The target is UPF0251 protein GXX53_05175 from Tissierellia.

Target sequence: MPRRTILRIVEFFPSSTSFAPIDRKDKEIRKIELKIEELEAMRLKDILGLSQQDCADKMGISRQTFQNIIDSARYKVAIALTEGLGIEIRGGDFTSDLCELKCNSCNTSYKVKYLKDRFTCPICNSHEVSCQNKNNRCGFWCKR

Starting binder: GDVEMSEAEDPGRWFIRVQANGRSIFFIFEDADDDDDDDADESDEDVERKFWEWLDEFVERYAQ

Predicted structure:
């Protein structure tokens, strides 16, 4: 069965992403990975006190998906506190290839870095740009 | 102010971060792991439409 892509929306990123027990920081400390959407779910539900439906709506997901995320988040925090584990919050900090476009006026190929680059060549300001998307992940911002 | 975009990738999931005027929004894309997940039934076209709608609202709210 082909896999489907799920989109989740997060409007907050923490200033600290690595946490460890203070009294064990020189020892080998196991860390549990907390996804940024798991932290967002707890922020919306457990800090802001929104209804489960409102939390789901803000993240652009179903109630079922939100329930799965918040349950996982709460479990991970509970385990970390109970067993003295560190927590690492993962926010997708990998460098990746940005989507490429071609300006048909100056024949320059460029990678999208700014939102306007989808529509306007950053070199000559022409609107005659076309997508050179080589995979489906980049198709979302390449409007042909 | 300019609206800046960047991408990151992990195996099986990837991110688009959009920044404007000190605000960020993250669009997190991930392969579905559970056939019972209602969001796993969304088409790629639905996911793309959702992305553009939320991006447009974010830019309208914060890109001034």
């Amino acid at each position: 069965m082909p896999r489907r892509t799920i989109l989740r929306i997060v409007e907050f990123f923490p200033s600290s992403t690595s946490f460890a027990p203070i009294d064990r920081k020189d020892k080998e400390i196991r860390k549990i990975e907390l996804k940024i959407e798991e932290l967002e779910a707890m922020r919306l539900k457990d800090i802001l006190g929104l209804s489960q439906q409102d939390c789901a709506d803000k993240m652009g997901i179903s109630r079922q998906t939100f329930q799965n995320i918040i349950d996982s988040a709460r479990y991970k925090v509970a385990i970390a506190l109970t067993e003295g584990l560190g927590i690492e919050i993962r926010g997708g900090d990998f460098t990746s290839d940005l989507c490429e476009l071609k300006c048909n006026s100056c024949n320059t190929s460029y990678k999208v870095k700014y939102l306007k680059d989808r529509f306007t060549c950053p070199i000559c300001n022409s609107h005659e740009v076309s997508c050179q998307n080589k995979n489906n992940r980049c198709g979302f911002w390449c409007k042909r | 102010g300019d609206v800046e975009m960047s991408e990151a990738e992990d195996p099986g999931r990837w991110f688009i971060r959009v920044q404007a005027n000190g605000r960020s929004i993250f669009f997190i894309f991930e392969d579905a792991d559970d056939d019972d997940d209602d969001d796993a039934d969304e088409s790629d076209e639905d996911v793309e439409r959702k992305f553009w709608e939320w991006l447009d609202e974010f830019v309208e709210r914060y890109a001034q």

All structures here are computed, and every verdict on binding is a prediction drawn from the modeled interface, not a measurement.

Round 1 applies A8E+E30R to the binder, a pair predicted to impair binding severely. No reliable pose emerges, so any explanation rests on the starting structure. There, binder Glu30 forms salt bridges with target Arg8 and Lys35, which an arginine would probably repel. Binder Ala8 lies against target Gly92, Asp93 and Phe94, where glutamate would add bulk and a like charge. The starting design remains the parent sequence.

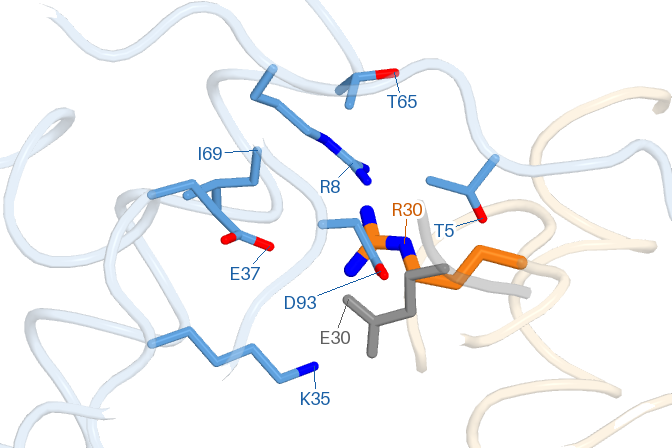
E30R near target Arg8, Lys35 and Glu37, with the old side chain gray, the new one orange and target residues blue. Each close-up shows one of several predicted models, with close polar atoms joined by dashes; a bond that most other predictions lack is treated as absent in the text.

In round 2, E7V+W52F is predicted to improve binding and becomes the parent sequence. Binder Glu7 had hydrogen bonded to target Ser96 and Trp141; Val7 instead pairs its backbone with target Thr95 and keeps the contact with Leu98. Valine favors strand geometry, which may help this pairing. In the binder's helix, Phe52 still meets target Phe140, trading Arg118 and Trp141 for Arg144. Either change could account for the gain.

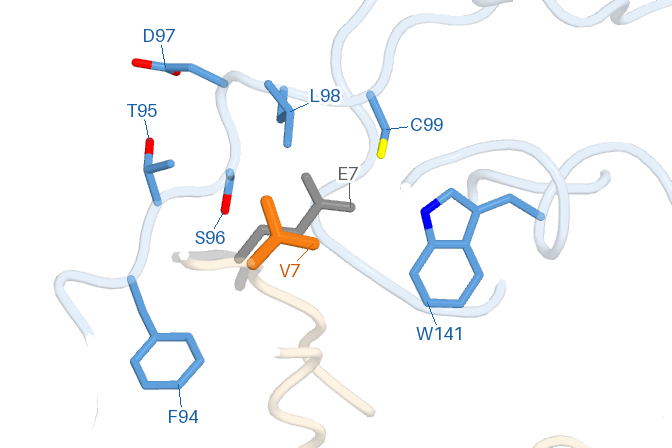
E7V beside target Thr95, Ser96, Leu98 and Trp141.

Round 3 brings F26D+F52S, which ranks far worse, and the model cannot place the binder with confidence. In the parent sequence, Phe26 sits on the third strand against target Val10, Phe13, Ile36 and Phe94. Burying an aspartate among these nonpolar groups would be costly, and serine is probably too small to replace Phe52 against target Phe140.

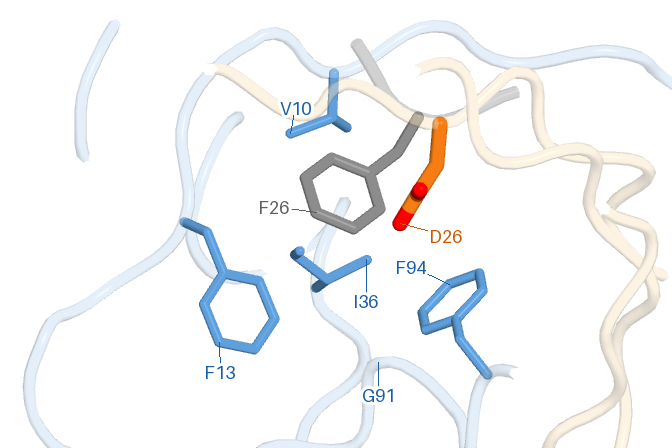
F26D, overlaid on the parent's pose, among target Val10, Phe13, Ile36 and Phe94.

With D39Y+W54D in round 4, the design is much less likely to bind, by the model, and again has no dependable pose. Binder Asp39 normally reaches from a loop to accept hydrogen bonds from target Ser62 and Thr65, an arrangement a long tyrosine is unlikely to reproduce. On the helix, aspartate removes the broad ring that Trp54 lays against target Ile9, Lys58 and Gly60.

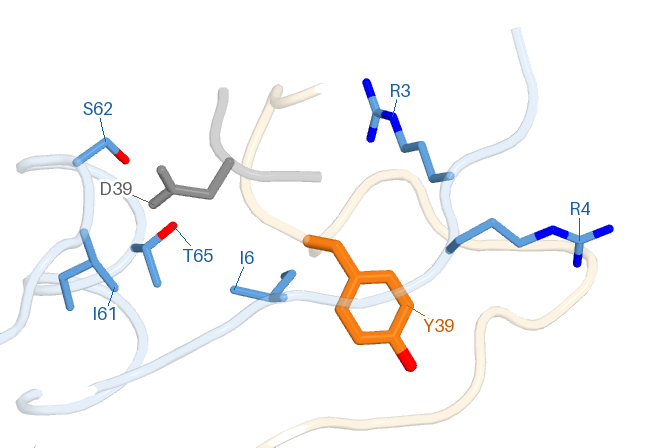
D39Y, overlaid on the parent's pose, near target Ile61, Ser62 and Thr65.

Round 5 tests E4A+D31A, which is predicted to be tolerated but no better, so the parent sequence stays. Binder Ala4 rests on target Tyr114 as the glutamate did, and binder position 31 only grazes target Arg4 and Thr5 with either side chain. Neither carboxylate appears essential.

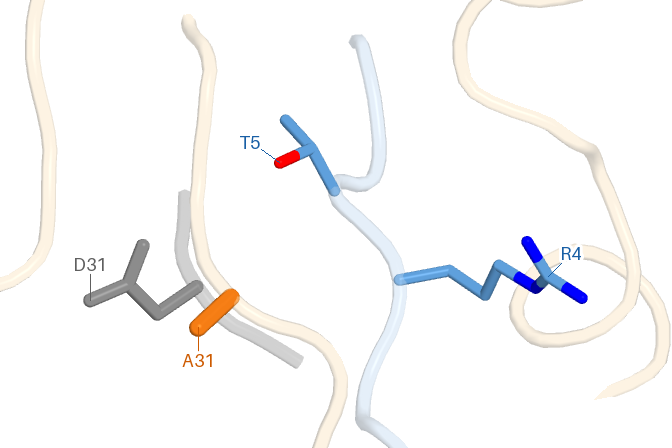
D31A beside target Arg4 and Thr5.

A8F+R61E, in round 6, ranks worse. Where binder Ala8 fitted against target Gly92, Asp93 and Phe94, the phenylalanine reaches only Gly92, and binder Ser6 and Phe15 also lose touch with target Phe94. This suggests that a large ring pries the first strand from the target loop. The charge reversal at binder position 61 meanwhile removes a salt bridge to target Glu11.

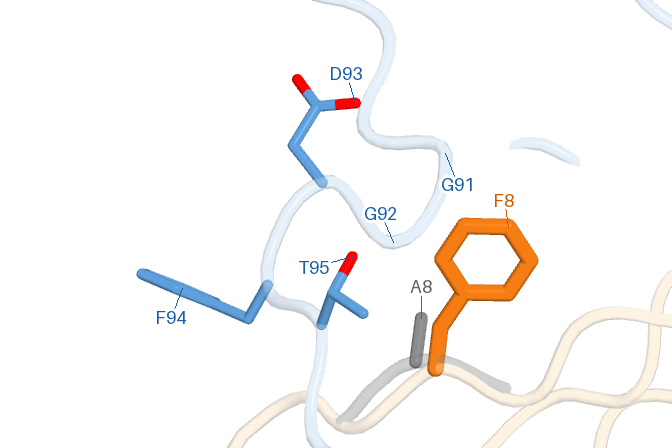
A8F against target Gly92, Asp93 and Phe94.

The changes of round 7, R17Y+W54L, are predicted to be very damaging. On the binder's second strand, Tyr17 keeps the arginine's contact with target Phe94 and adds Phe13. Binder Leu54, however, retains target Ile9 while losing Lys58 and Gly60. Neither aspartate nor leucine can cover as much surface as tryptophan, a plausible factor in both setbacks at this position, though each came with a second change.

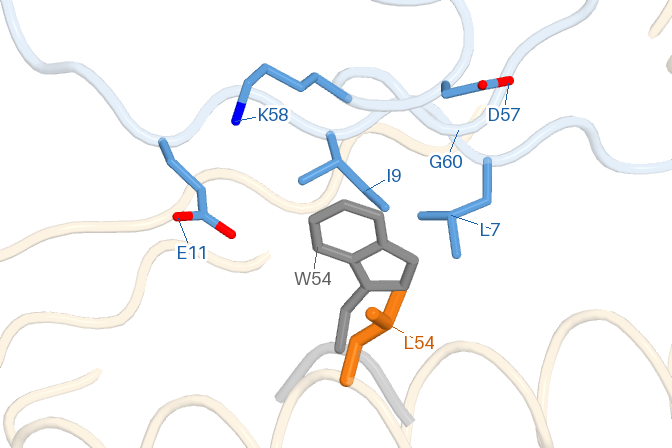
W54L near target Ile9, Lys58 and Gly60.

Round 8 introduces F29S+D31W, and predicted binding falls sharply. Binder Phe29 had bridged target Thr5, Leu7 and Phe140, whereas serine merely brushes Thr5 and Ile6. Binder Trp31 finds target Arg3 and Thr5, but Phe26 and Ile28 on the same strand lose contacts. The likeliest reading is that new packing at the strand's end cannot repay a cavity nearer its middle.

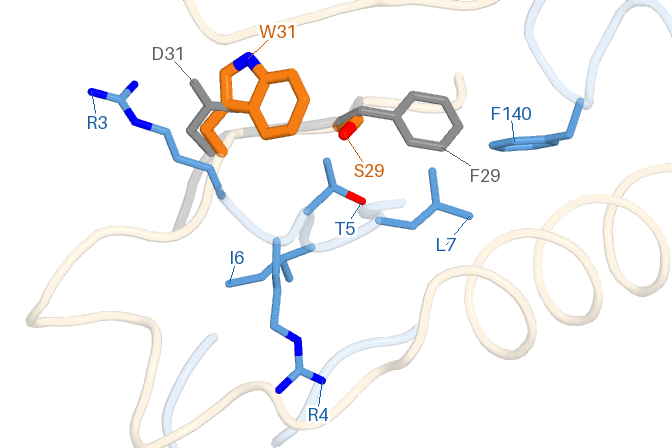
F29S+D31W near target Arg3, Thr5, Leu7 and Phe140.

In round 9, I28V+F51N ranks far below the parent sequence. Binder Val28 preserves backbone pairing with target Arg8 and contact with Ile36, but no longer reaches Val10 or Glu37. Binder Asn51 stays beside target Phe140 and hydrogen bonds to Thr5, yet an amide may be a poor substitute for an aromatic partner. Binder Asp39 also loosens its hold on target Ile61 and Ser62. This round alone cannot apportion the loss.

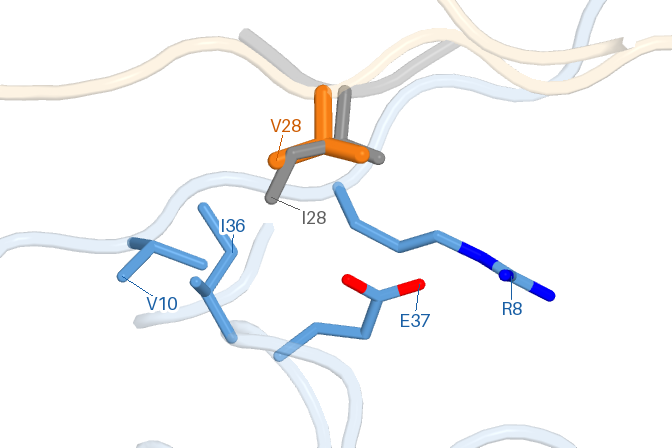
I28V among target Arg8, Val10, Ile36 and Glu37.

For R17L+I28Q in round 10, the model predicts greatly impaired binding. Binder Leu17 still touches target Phe94. Binder Gln28 keeps its backbone pairing and gains a hydrogen bond to target Glu37, but gives up both Val10 and Ile36. That polar bond probably fails to compensate for leaving the hydrophobic patch.

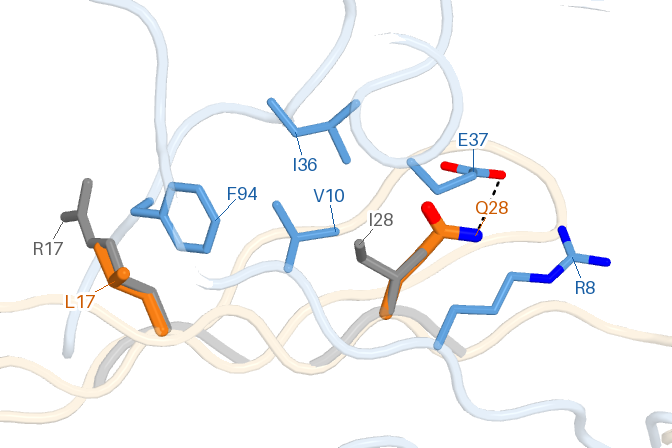
R17L+I28Q near target Val10, Ile36, Glu37 and Phe94.

Round 11, F15Y+R61K, leaves the ranking essentially level and is not carried forward. Binder Tyr15 keeps target Gly91 and Phe94 and adds Gly92, so the hydroxyl seems to have room. Binder Lys61 makes no lasting contact with the target. The salt bridge to target Glu11 therefore looks dispensable, which shifts suspicion in round 6 toward A8F.

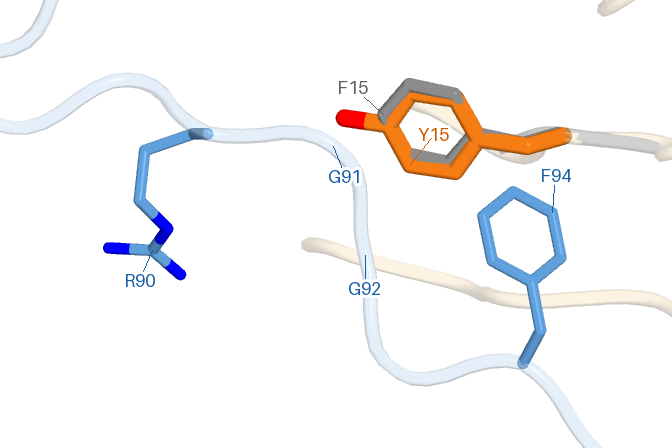
F15Y beside target Gly91, Gly92 and Phe94.

R17M+F27Y is predicted to impair binding in round 12. Binder Met17 meets target Phe94 as before, and binder Tyr27 still lies on target Leu7 and Ile9. The contacts do not explain the decline, although a hydroxyl may be unwelcome beside those aliphatic side chains.

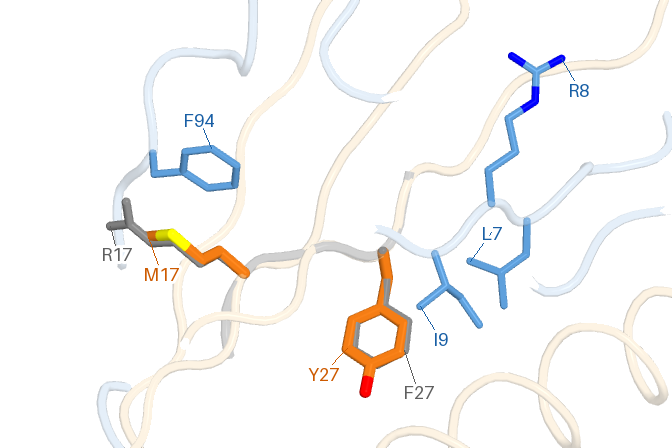
R17M+F27Y near target Leu7, Ile9 and Phe94.

Round 13 makes M5P+A40R, and the variant is less likely to bind, by the model. Binder Met5 had nestled among target Val112, Leu115, Arg118 and Trp141 while pairing its backbone with Lys113. Proline, which has no amide hydrogen to donate, loses that pairing and touches only target Tyr114 and Trp141. A new hydrogen bond from the backbone of binder Arg40 to target Arg4 apparently does not offset this.

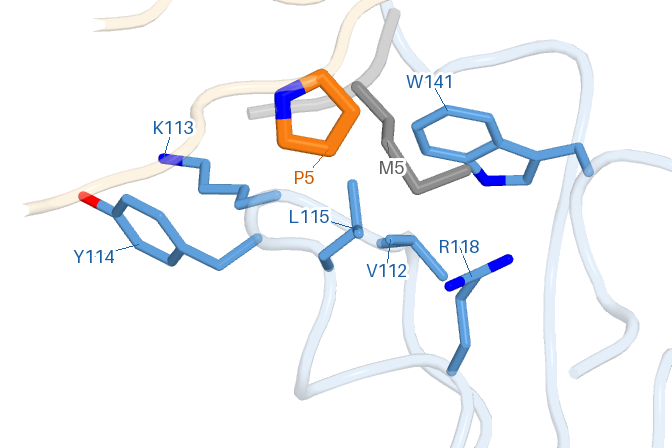
M5P among target Val112, Lys113, Tyr114, Leu115 and Trp141.

The round 14 pair, F27I+D41N, ranks worse. Binder loop position 41 has no stable target contact in either form, and Ile27 keeps target Leu7 and Ile9. Elsewhere, binder Lys50 leaves target Leu7, while binder Ile25 and Arg61 leave target Glu11. The shape of phenylalanine may help seat the surrounding residues, but the evidence is indirect.

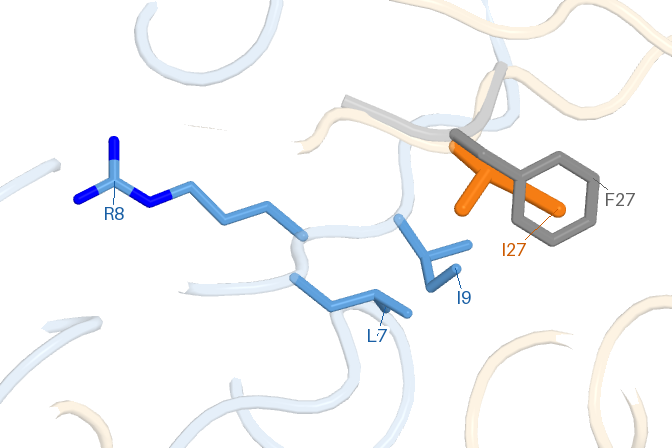
F27I beside target Leu7, Arg8 and Ile9.

In round 15, F15I+I28V is predicted to be advantageous, and it becomes the parent sequence. Binder Ile15 keeps target Phe94 and exchanges Gly91 for Ile36. Val28 again retains target Arg8 and Ile36 while releasing Val10 and Glu37. The two branched side chains may fit well together around target Ile36, though neither can be credited alone. Since valine is acceptable here, F51N becomes the more likely cause of the loss in round 9.

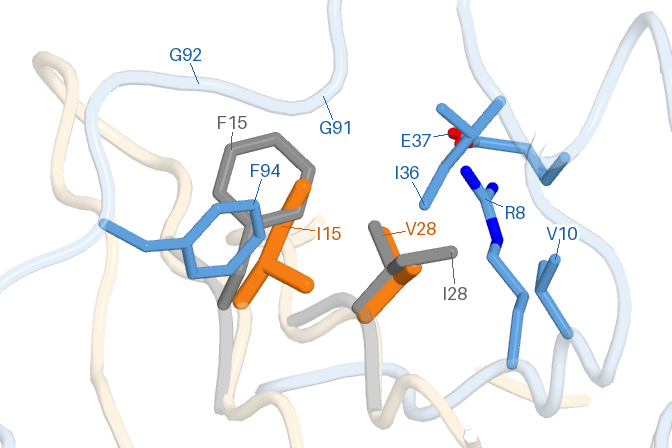
F15I+I28V around target Val10, Ile36 and Phe94.

Round 16 adds E48D+V59P, which is predicted to damage binding heavily and yields no trustworthy pose. Binder Glu48 had lain against target Phe140 and formed a salt bridge with Lys143, which the shorter aspartate may not reach. Binder Val59 scarcely meets target Leu115, but it lies in the helix, so proline could do harm by disrupting the binder's own fold.

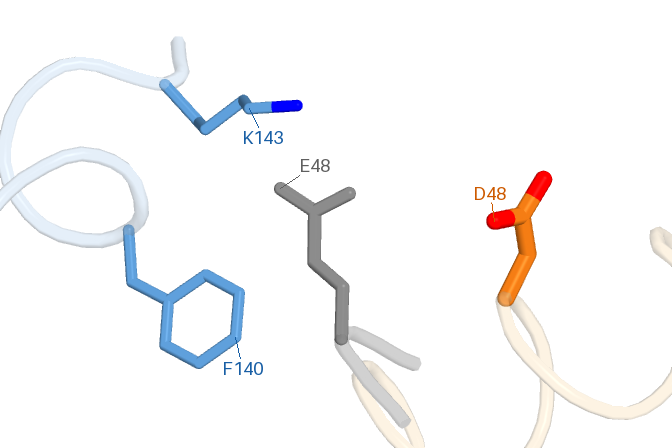
E48D, overlaid on the parent's pose, near target Phe140 and Lys143.

With V7L+E9R, round 17 ranks much worse. Binder Leu7 loses valine's backbone pairing with target Thr95 and its packing against Leu98 and Trp141, suggesting that hydrophobicity alone is not enough there. Binder Arg9 replaces a salt bridge to target Arg137 with a like charge that makes only glancing contact. Neighboring Ser6 and Ala8 on the binder's first strand lose contacts too.

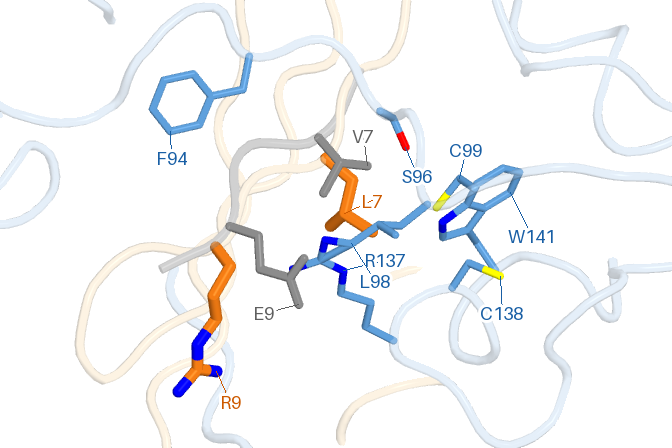
V7L+E9R near target Leu98, Arg137 and Trp141.

In round 18, D37A+D44R is predicted to be neutral, and the parent sequence is retained. Binder Ala37 gives up the aspartate's contact with target Ile6 and its hydrogen bond to Thr65, while binder Arg44 only skims target Phe140. These positions seem peripheral, perhaps because binder Asp39 also engages target Thr65.

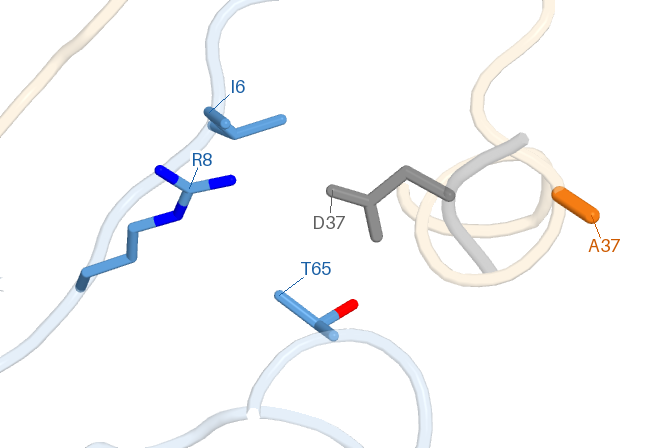
D37A near target Ile6, Arg8 and Thr65.

The best design is that of round 15, carrying E7V+F15I+I28V+W52F. It ranks far better than the start, and its interface is predicted with confidence.

Final binder: GDVEMSVAEDPGRWIIRVQANGRSIFFVFEDADDDDDDDADESDEDVERKFFEWLDEFVERYAQ

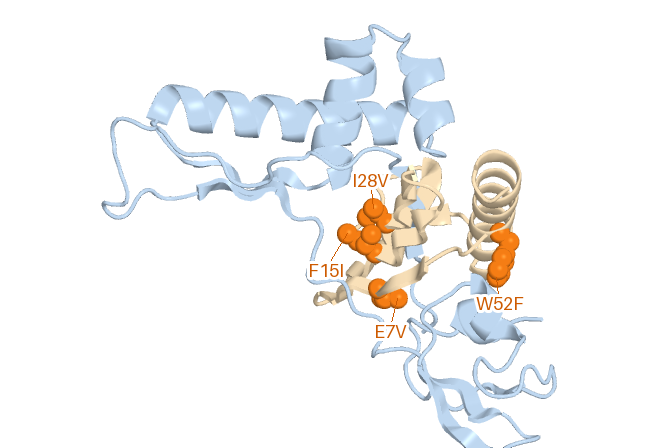
The final complex, with the target pale blue, the binder pale orange and the side chains that differ from the start as orange spheres.

The predictions favor a binder that pairs backbones with this target and covers the adjoining nonpolar surfaces, although paired changes make each single assignment an inference. The binder's third strand runs along target Ile6, Arg8 and Val10, and does best with phenylalanine at 26, 27 and 29 and a branched aliphatic residue at 28. Valine there works alongside Ile15, both against target Ile36. On the first strand, the model prefers Met5 beside target Leu115 and Trp141, Val7 pairing with target Thr95, and a small Ala8 against the target's Gly92 loop. The helix is best left with aromatic rings at 51 and 52 for target Phe140, and Trp54 across target Ile9, Lys58 and Gly60.

Acidic groups are favored where binder Glu30 meets target Arg8 and Lys35, Glu9 meets target Arg137, Asp39 meets target Ser62 and Thr65, and probably where Glu48 meets target Lys143. Binder positions 4, 31, 37, 44 and 61 accept at least some substitutions. The predictions argue against small or polar replacements in the hydrophobic contacts, bulk at position 8, positive charges facing the target's basic residues, and proline in the first strand or the helix.